A lone glutamate stands out on a surface otherwise made of hydrophobic side chains, uncharged polar residues and a lysine. This mostly helical site belongs to coiled-coil-helix-coiled-coil-helix domain-containing protein 7 from Opiinae, and the binder being designed against it is a nanobody.

The target sequence: MAKNKSEIETVRQEAILKNPCFEESEGTRKCLEKNVYDRKPCFLYFENFKRCKQFWNIVKWTRRSEGIEPELPPPDERKKIKAEFMQKLHGQ

The starting nanobody: QVQLQESGGGLVQPGGSLRLSCTASESNIFIYRIGWYRQISGKERELVARIRELINAIDYSDSVKGRFTITRDNTKNTVYLQMNSLKRGDTAVYYCNAALVYGFRLQNIWGQGTQVTVSS

This is the structural model for those sequences.
């Protein structure tokens, strides 16, 4: 029982490691399940997920352009990096 | 679209100084690499100086180290190249180049160039 809970958490952490938009994808999935897979009421969730993917692709590509590894920031750095990029993109 | 406006070129005597500037036309952009390249007549375009924001690095070519200084105004999308102790071999067209994010796209943009002529 404890190993099964530990294994589930490990799989979740691996998904978060690889997918910076994991929470946004989960939000879309939950919306679809709540609405019996009708996409219309979930439009904003799809847009949020799309914008999340666009953002992290930009982050990865700018880091690749400058030779920074890993190209995808590790989870513990993502909050800070997102704030910095968002400030520069929207705040000037 | 984003354009780079260069200024500050001209004619100067050996040993003199010039200050080049380069300003981006849009305000909602993230410039993560910006700098100056030059093309000496008959030669390939070469790096002079650049700022790489993501790694906090400034690169200078060996031929200009100690004589040229690149700076960026943190409040503007403007970069400067202070050129001191100019030599006849510095005669070239100087181009501003920026790698930037605008409209969720990566772009690499060149200015039109400004002539620097070092001659007595």
């Amino acid at each position: 029982m404890a190993k099964n809970k530990s294994e589930i958490e490990t799989v979740r952490q691996e998904a978060i490691l690889k997918n910076p938009c994991f929470e946004e994808s989960e939000g879309t999935r939950k919306c679809l399940e709540k609405n019996v897979y009708d996409r219309k009421p979930c439009f904003l969730y799809f847009e949020n997920f799309k914008r999340c993917k666009q953002f992290w692709n930009i982050v990865k590509w700018t880091r690749r352009s400058e030779g920074i590894e890993p190209e995808l920031p590790p989870p513990d750095e993502r909050k800070k990096i997102k704030a910095e990029f968002m400030q520069k993109l929207h705040g000037q | 679209q984003v354009q780079l406006q260069e200024s500050g070129g001209g004619l100067v005597q050996p040993g003199g100084s010039l200050r080049l500037s380069c300003t981006a036309s849009e305000s909602n952009i993230f410039i993560y690499r910006i700098g100056w390249y030059r093309q000496i007549s008959g030669k390939e375009r070469e790096l002079v100086a650049r700022i790489r924001e993501l790694i906090n690095a400034i690169d200078y070519s060996d031929s200009v180290k100690g004589r040229f200084t690149i700076t960026r105004d943190n409040t503007k999308n403007t970069v400067y190249l202070q050129m001191n102790s100019l030599k006849r071999g510095d005669t070239a067209v100087y181009y501003c180049n920026a790698a930037l994010v605008y409209g969720f796209r990566l772009q690499n943009i060149w200015g039109q160039g400004t002539q620097v002529t070092v001659s007595s």

All structures and outcomes here are computed, and none has been checked by experiment. Numbering runs sequentially along each chain, without an antibody scheme.

That glutamate, the target's Glu66, starts out surrounded by the nanobody's Tyr32 and Arg33 from CDR1 and Arg52 and Leu54 from CDR2. In CDR3, Val101, Phe104 and Leu106 gather around the target's Ile58, while Phe30 of CDR1 rests on the target's Phe85 and Lys88. Each variant is made from the best design so far, called the template, and compared with it.

The first variant puts leucine in place of Val101, and predicted affinity falls sharply. Valine lies against the target's Ile58 and Leu89, whereas the leucine version has no dependable binding pose. Both residues are hydrophobic, so the likely trouble is shape: leucine reaches farther and may not fit.

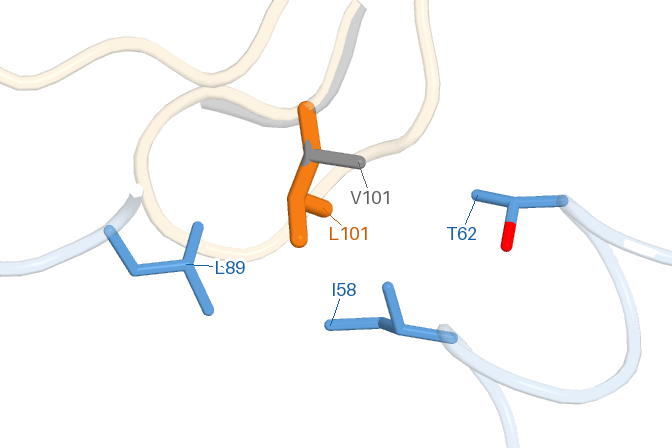
Leucine in place of Val101, laid onto the template's pose near Ile58, Thr62 and Leu89 of the target, with the old side chain gray, the new one orange and target residues blue. Each close-up shows one of several predicted models, with close polar atoms joined by dashes; the discussion ignores those that don't recur across predictions.

Leucine in place of Ile29, phenylalanine in place of Leu54 and tyrosine in place of Phe104 are together predicted to be harmful. In the template, Ile29 grazes the target's Lys88, Phe104 covers its Ile58, and Leu54 nestles among its Thr62, Glu66, Ile68 and Phe85. The variant cannot be placed reliably. A ring at position 54 could crowd that spot, but no single replacement can be blamed.

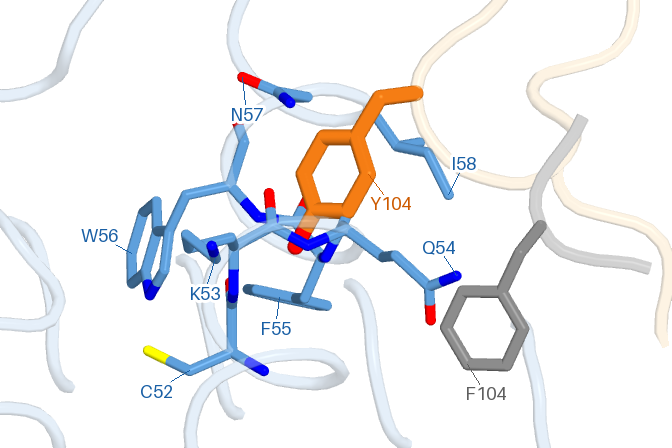
Tyrosine in place of Phe104, overlaid on the template's pose beside the target's Gln54, Phe55 and Ile58.

With methionine in place of Leu54 and isoleucine in place of Leu106, the design is inferior by the score. Leu106 normally leans on the target's Ile58 and Trp61, and the new pose is too uncertain to read. Both replacements preserve hydrophobic character, which suggests that shape matters at one or both positions.

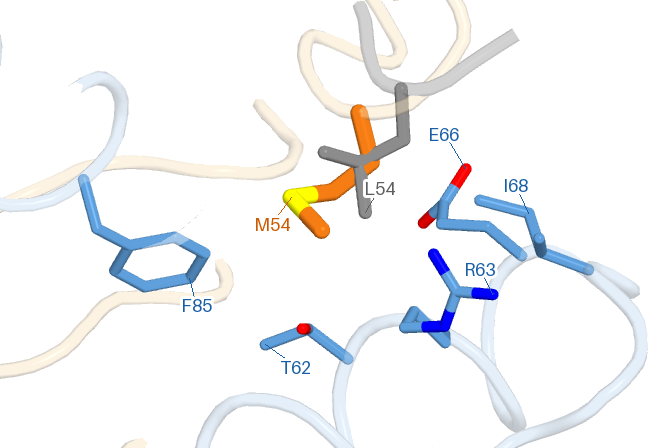
Methionine in place of Leu54, with the target's Thr62, Glu66, Ile68 and Phe85.

Next come lysine in place of Arg33, isoleucine in place of Val101 and isoleucine in place of Leu106, and the predicted effect is negative. Arg33 makes a salt bridge to the target's Glu66 and a hydrogen bond to its Ser65. Lysine keeps the charge but lacks arginine's broad hydrogen-bonding tip. With no clear pose, that loss cannot be separated from altered packing around the target's Ile58.

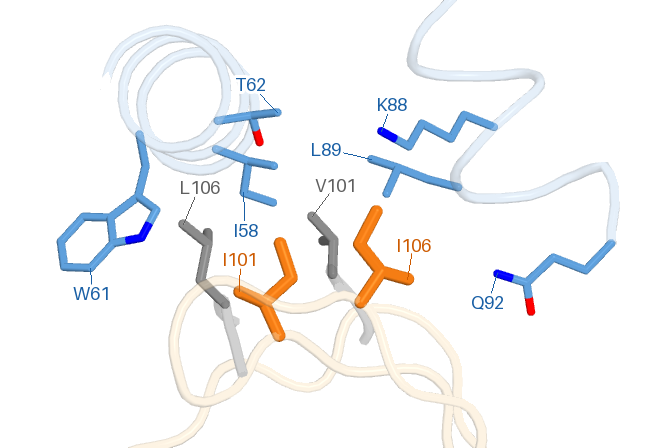
Isoleucine in place of both Val101 and Leu106, near the target's Ile58, Trp61, Thr62 and Leu89.

Valine in place of Leu106 is predicted to be helpful. The shorter side chain still meets the target's Ile58 and Trp61, while the nanobody's Arg33 loses its hydrogen bond to the target's Ser65. A compact residue may sit more easily against the helix, though the contacts do not explain the gain. Val106 joins the template.

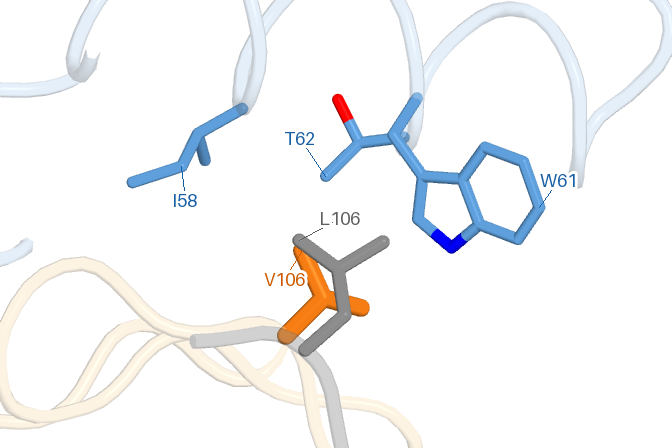
Valine in place of Leu106, beside the target's Ile58, Trp61 and Thr62.

Arginine in place of Ser27, paired with glutamate in place of Arg33, sends predicted affinity steeply down. Ser27 of CDR1 only brushes the target's Gly91, whereas Arg33 pairs with its Glu66. The variant finds no convincing pose. Repulsion between the two glutamates is the natural suspect, although that replacement is not tested alone.

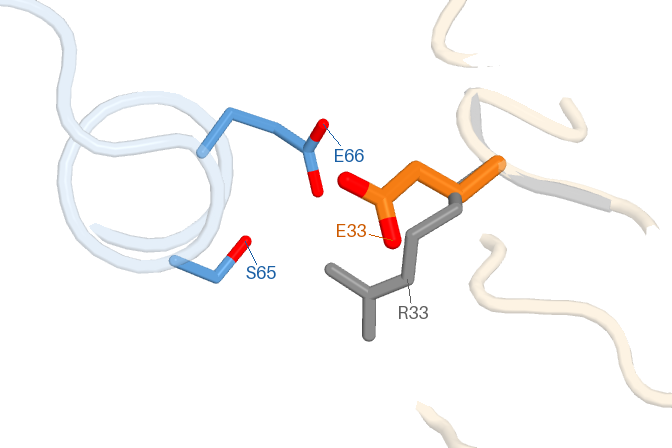
Glutamate in place of Arg33, set on the template's pose by the target's Ser65 and Glu66.

Given tryptophan in place of Phe30 and histidine in place of Ala99, predicted affinity rises. Tryptophan keeps phenylalanine's target partners, Phe85, Lys88 and Leu89, and offers them a broader ring. In CDR3, histidine just reaches the target's Ser65, where alanine has no lasting contact. Either could account for the gain, which comes despite the nanobody's Leu54 slipping off the target's Ile68. Both are carried forward.

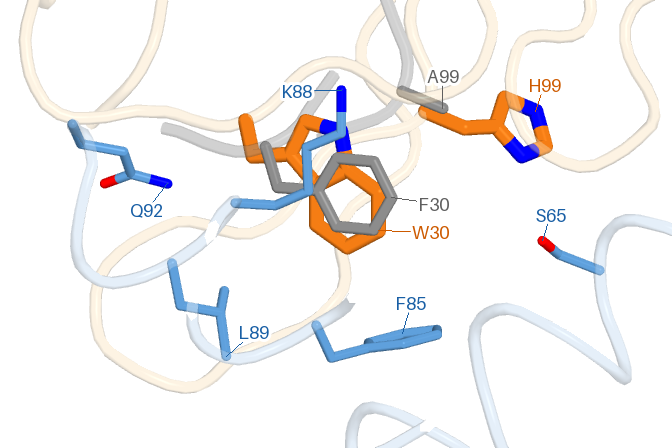
Tryptophan in place of Phe30 and histidine in place of Ala99, with the target's Ser65, Phe85, Lys88 and Leu89.

Proline in place of Ile29, arginine in place of Leu54 and methionine in place of Phe104 have a strongly negative predicted effect. In the template, the backbone of Ile29 hydrogen-bonds to the target's Gln92, Leu54 lies against its Thr62, Glu66 and Phe85, and Phe104 meets its Ile58. No trustworthy pose emerges for the variant. One possible cause is that a long, charged arginine fits poorly in leucine's niche, even with a glutamate nearby.

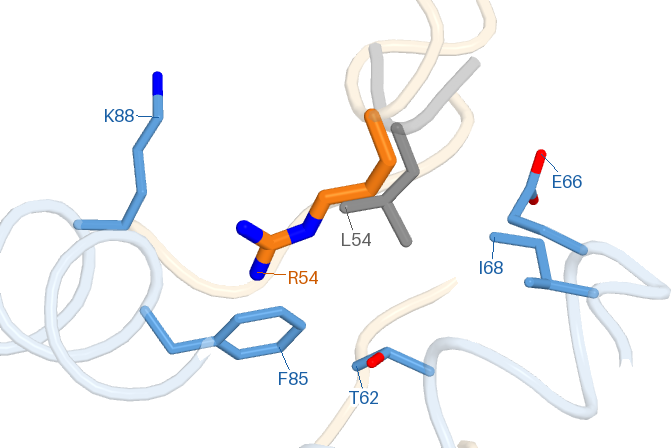
Arginine in place of Leu54, superimposed on the template's pose among the target's Thr62, Glu66, Ile68 and Phe85.

A variant with aspartate in place of Asn28 and glutamine in place of Tyr32, both in CDR1, is far inferior by the score. Tyrosine spreads across the target's Thr62, Ser65 and Glu66 and hydrogen-bonds to the serine. Glutamine retains only the threonine, albeit with a hydrogen bond. Position 28 also loses its faint touch on the target's Gln92, and the nanobody's Ile55 leaves the target's Ile68. The reduced coverage probably outweighs the new bond.

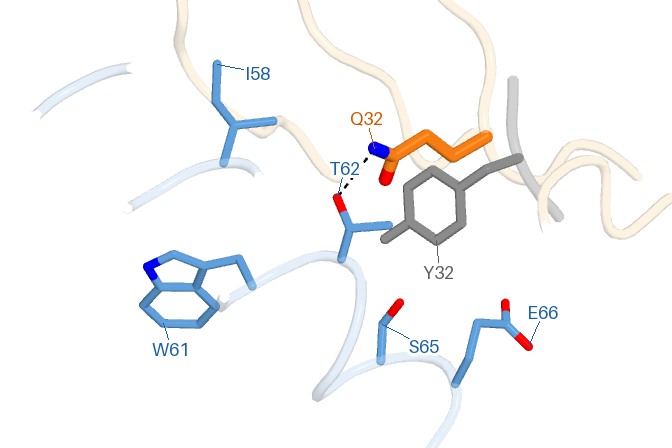
Glutamine in place of Tyr32, next to the target's Thr62, Ser65 and Glu66.

Threonine in place of Val101 is predicted to be very harmful. The two are almost the same shape, but threonine trades a methyl group for a hydroxyl, and the binding pose becomes uncertain. The target's Ile58 and Leu89, valine's partners, have no side-chain groups that could satisfy a hydroxyl. Taken with the leucine result, this suggests that the spot needs something both small and nonpolar.

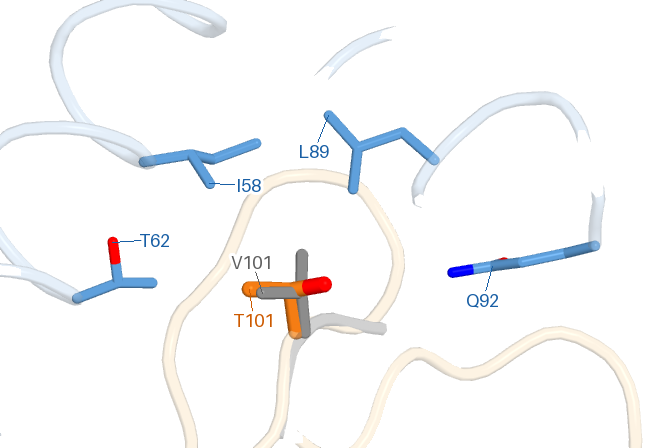
Threonine in place of Val101, laid onto the template's pose near the target's Ile58, Thr62 and Leu89.

Serine in place of Phe104 is predicted to be harmless, leaving the design about level. The ring's packing on the target's Ile58 gives way to a light touch on that residue and the target's Gln54. Since so much side chain can go at little cost, the ring appears to contribute little overall. The template keeps phenylalanine.

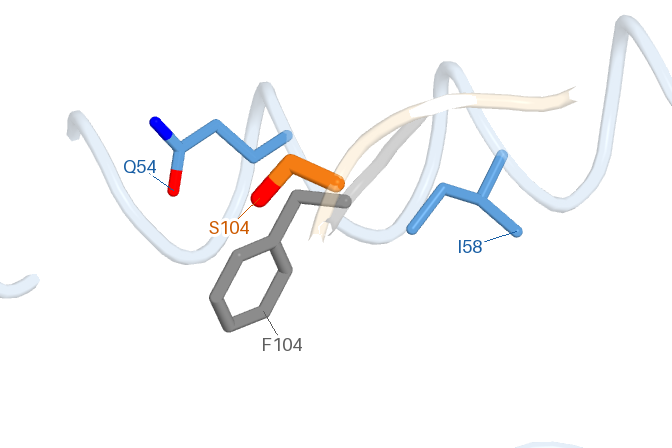
Serine in place of Phe104, by the target's Gln54 and Ile58.

With lysine in place of Arg52, predicted affinity falls. Both side chains are positive and both rest on the target's Glu66, but the nanobody's Tyr32 loses its hydrogen bond to the target's Ser65. Arginine's flat tip may help organize the neighboring residues in a way that charge alone cannot.

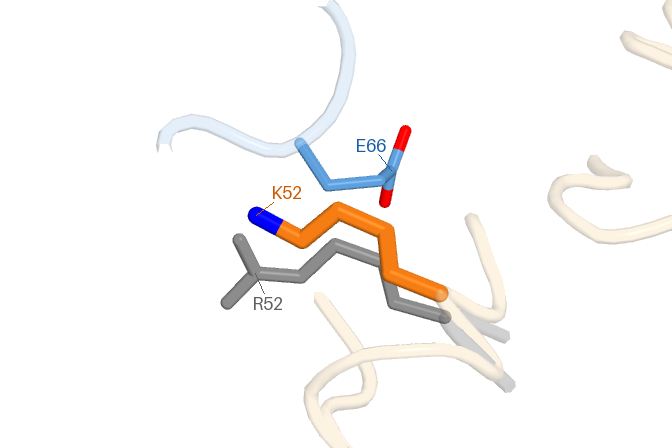
Lysine in place of Arg52, facing the target's Glu66.

Combining serine in place of Ile29 with leucine in place of Phe104 brings a large drop in predicted affinity. The template's backbone bond to the target's Gln92 and its packing on the target's Ile58 cannot be traced in the variant, whose pose is unreliable. The tolerance for serine at 104 casts suspicion on position 29, perhaps through the shape of CDR1, but neither replacement is isolated.

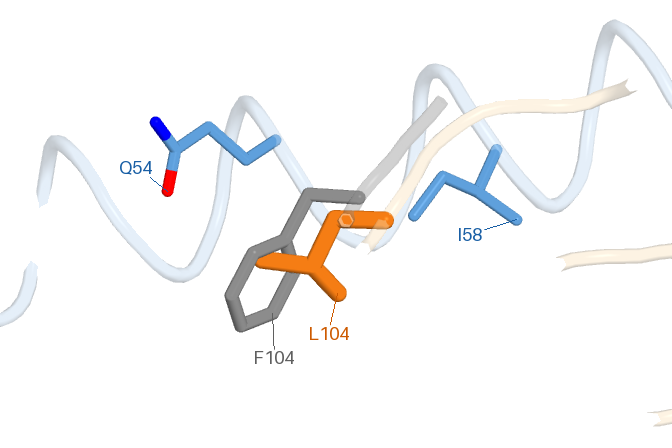
Leucine in place of Phe104, with the target's Gln54 and Ile58.

Tyrosine in place of Trp30 is inferior by the score. It touches the same target residues, Phe85, Lys88 and Leu89, so no lost partner explains the result. Tryptophan's larger ring system probably covers this mostly hydrophobic patch better than a single ring tipped with a hydroxyl.

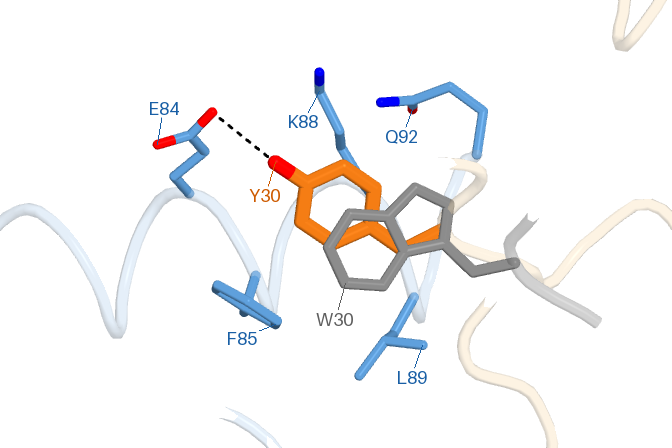
Tyrosine in place of Trp30, against the target's Phe85, Lys88 and Leu89.

For proline in place of Ile29, lysine in place of Gly103 and methionine in place of Phe104, the predicted effect is positive. Proline gives up position 29's backbone hydrogen bond to the target's Gln92 and only skims that residue. However, the nanobody's Asn28, Val101 and Lys103 all gain backbone bonds to it, though the old glycine at 103 has no regular target contact. Methionine keeps hold of the target's Ile58 and adds its Gln54.

CDR1 and CDR3 seem to close around the end of the target chain, and all three replacements enter the template with the credit undivided. The same proline and methionine appear in the earlier variant with arginine at 54, which makes that arginine the likelier cause of the steep fall there.

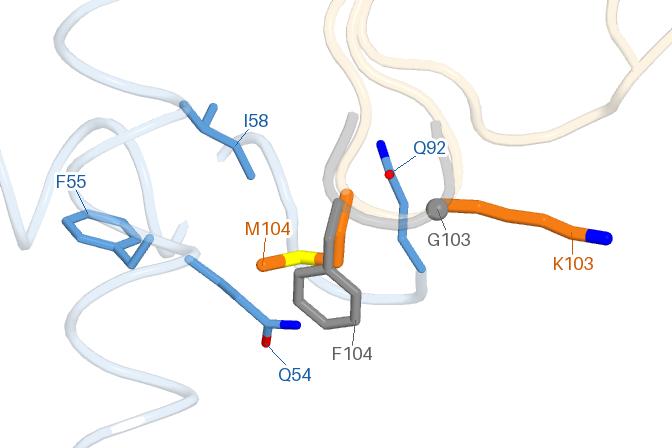
Methionine in place of Phe104 and lysine in place of Gly103, near the target's Gln54, Ile58 and Gln92.

Asparagine in place of Leu54 makes predicted affinity plunge. Leucine packs among the target's Thr62, Glu66 and Phe85, while the asparagine variant has no settled pose. The two are similar in size, so the likely problem is a polar amide where the target favors hydrocarbon.

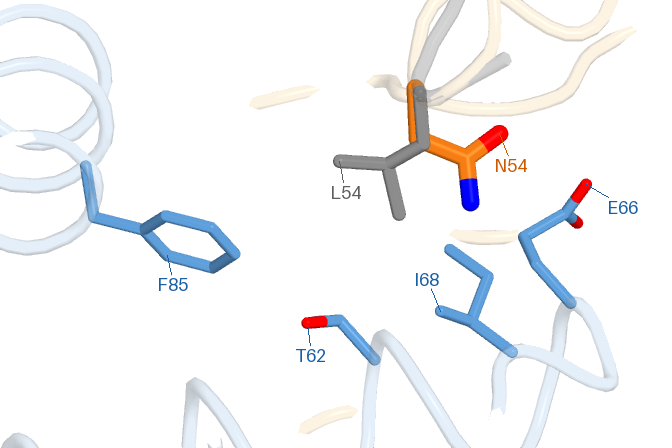
Asparagine in place of Leu54, overlaid on the template's pose with the target's Thr62, Glu66, Ile68 and Phe85.

Lysine in place of Arg52, valine in place of Leu54 and serine in place of Tyr102 are jointly predicted to be very harmful. In this template Arg52 forms a salt bridge with the target's Glu66, Leu54 occupies its usual niche, and Tyr102 of CDR3 grazes the target's Gln92. The variant cannot be positioned with confidence. Lysine at 52 is already unfavorable on an earlier template, and valine may be too short at 54, but their shares are unknown.

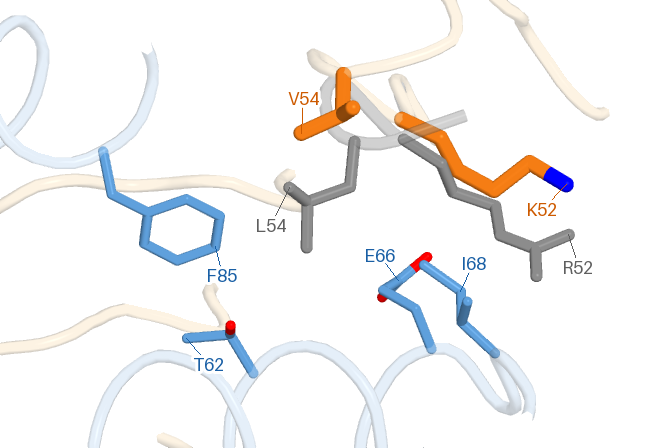
Valine in place of Leu54 and lysine in place of Arg52, set on the template's pose by the target's Thr62, Glu66, Ile68 and Phe85.

Histidine in place of Tyr32 leaves predicted affinity essentially unchanged. Histidine stays on the target's Thr62 and hydrogen-bonds to its Glu66 instead of its Ser65. The nanobody's Trp30 now reaches that threonine too, and its Glu53 and Leu54 gain backbone bonds to the glutamate, while Arg33 and Arg52 lose their salt bridges. The gains and losses appear to cancel, and tyrosine stays.

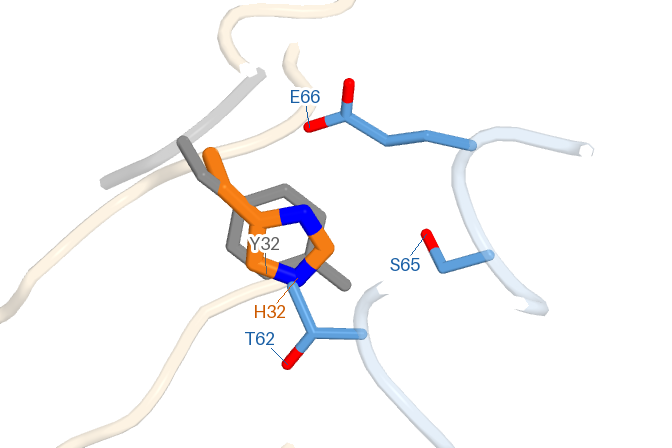
Histidine in place of Tyr32, beside the target's Thr62, Ser65 and Glu66.

The best design overall therefore carries Pro29, Trp30, His99, Lys103, Met104 and Val106. It is far superior to the starting nanobody by the score, and its interface is predicted with confidence.

The final sequence: QVQLQESGGGLVQPGGSLRLSCTASESNPWIYRIGWYRQISGKERELVARIRELINAIDYSDSVKGRFTITRDNTKNTVYLQMNSLKRGDTAVYYCNAHLVYKMRVQNIWGQGTQVTVSS

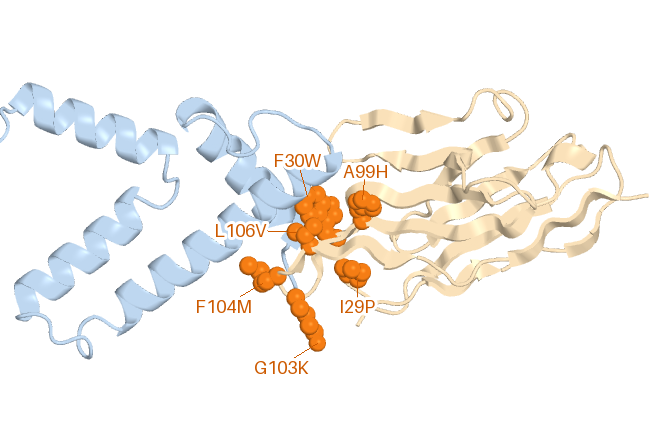
The final complex, with the target pale blue, the nanobody pale orange and the side chains that differ from the start shown as orange spheres.

Against this target, the predictions favor closely fitted hydrophobic side chains. On the nanobody, that means valine at 101 against the target's Ile58 and Leu89, valine at 106 by its Ile58 and Trp61, leucine at 54 by its Thr62 and Phe85, and tryptophan at 30 over its Phe85, Lys88 and Leu89. They also favor good partners for the target's Glu66: arginines at 33 and 52, and a ring that can hydrogen-bond, tyrosine or histidine, at 32. Backbone bonds from CDR1 and CDR3 to the target's Gln92 accompany a further gain, and position 104 does not seem to need a ring.

The predictions argue against polar residues at 54 or 101, a larger side chain at 101, tyrosine at 30 and lysine at 52. On the weaker evidence of combined replacements, they also disfavor other hydrophobic shapes at 54, glutamine at 32 and a negative charge at 33, facing the target's glutamate.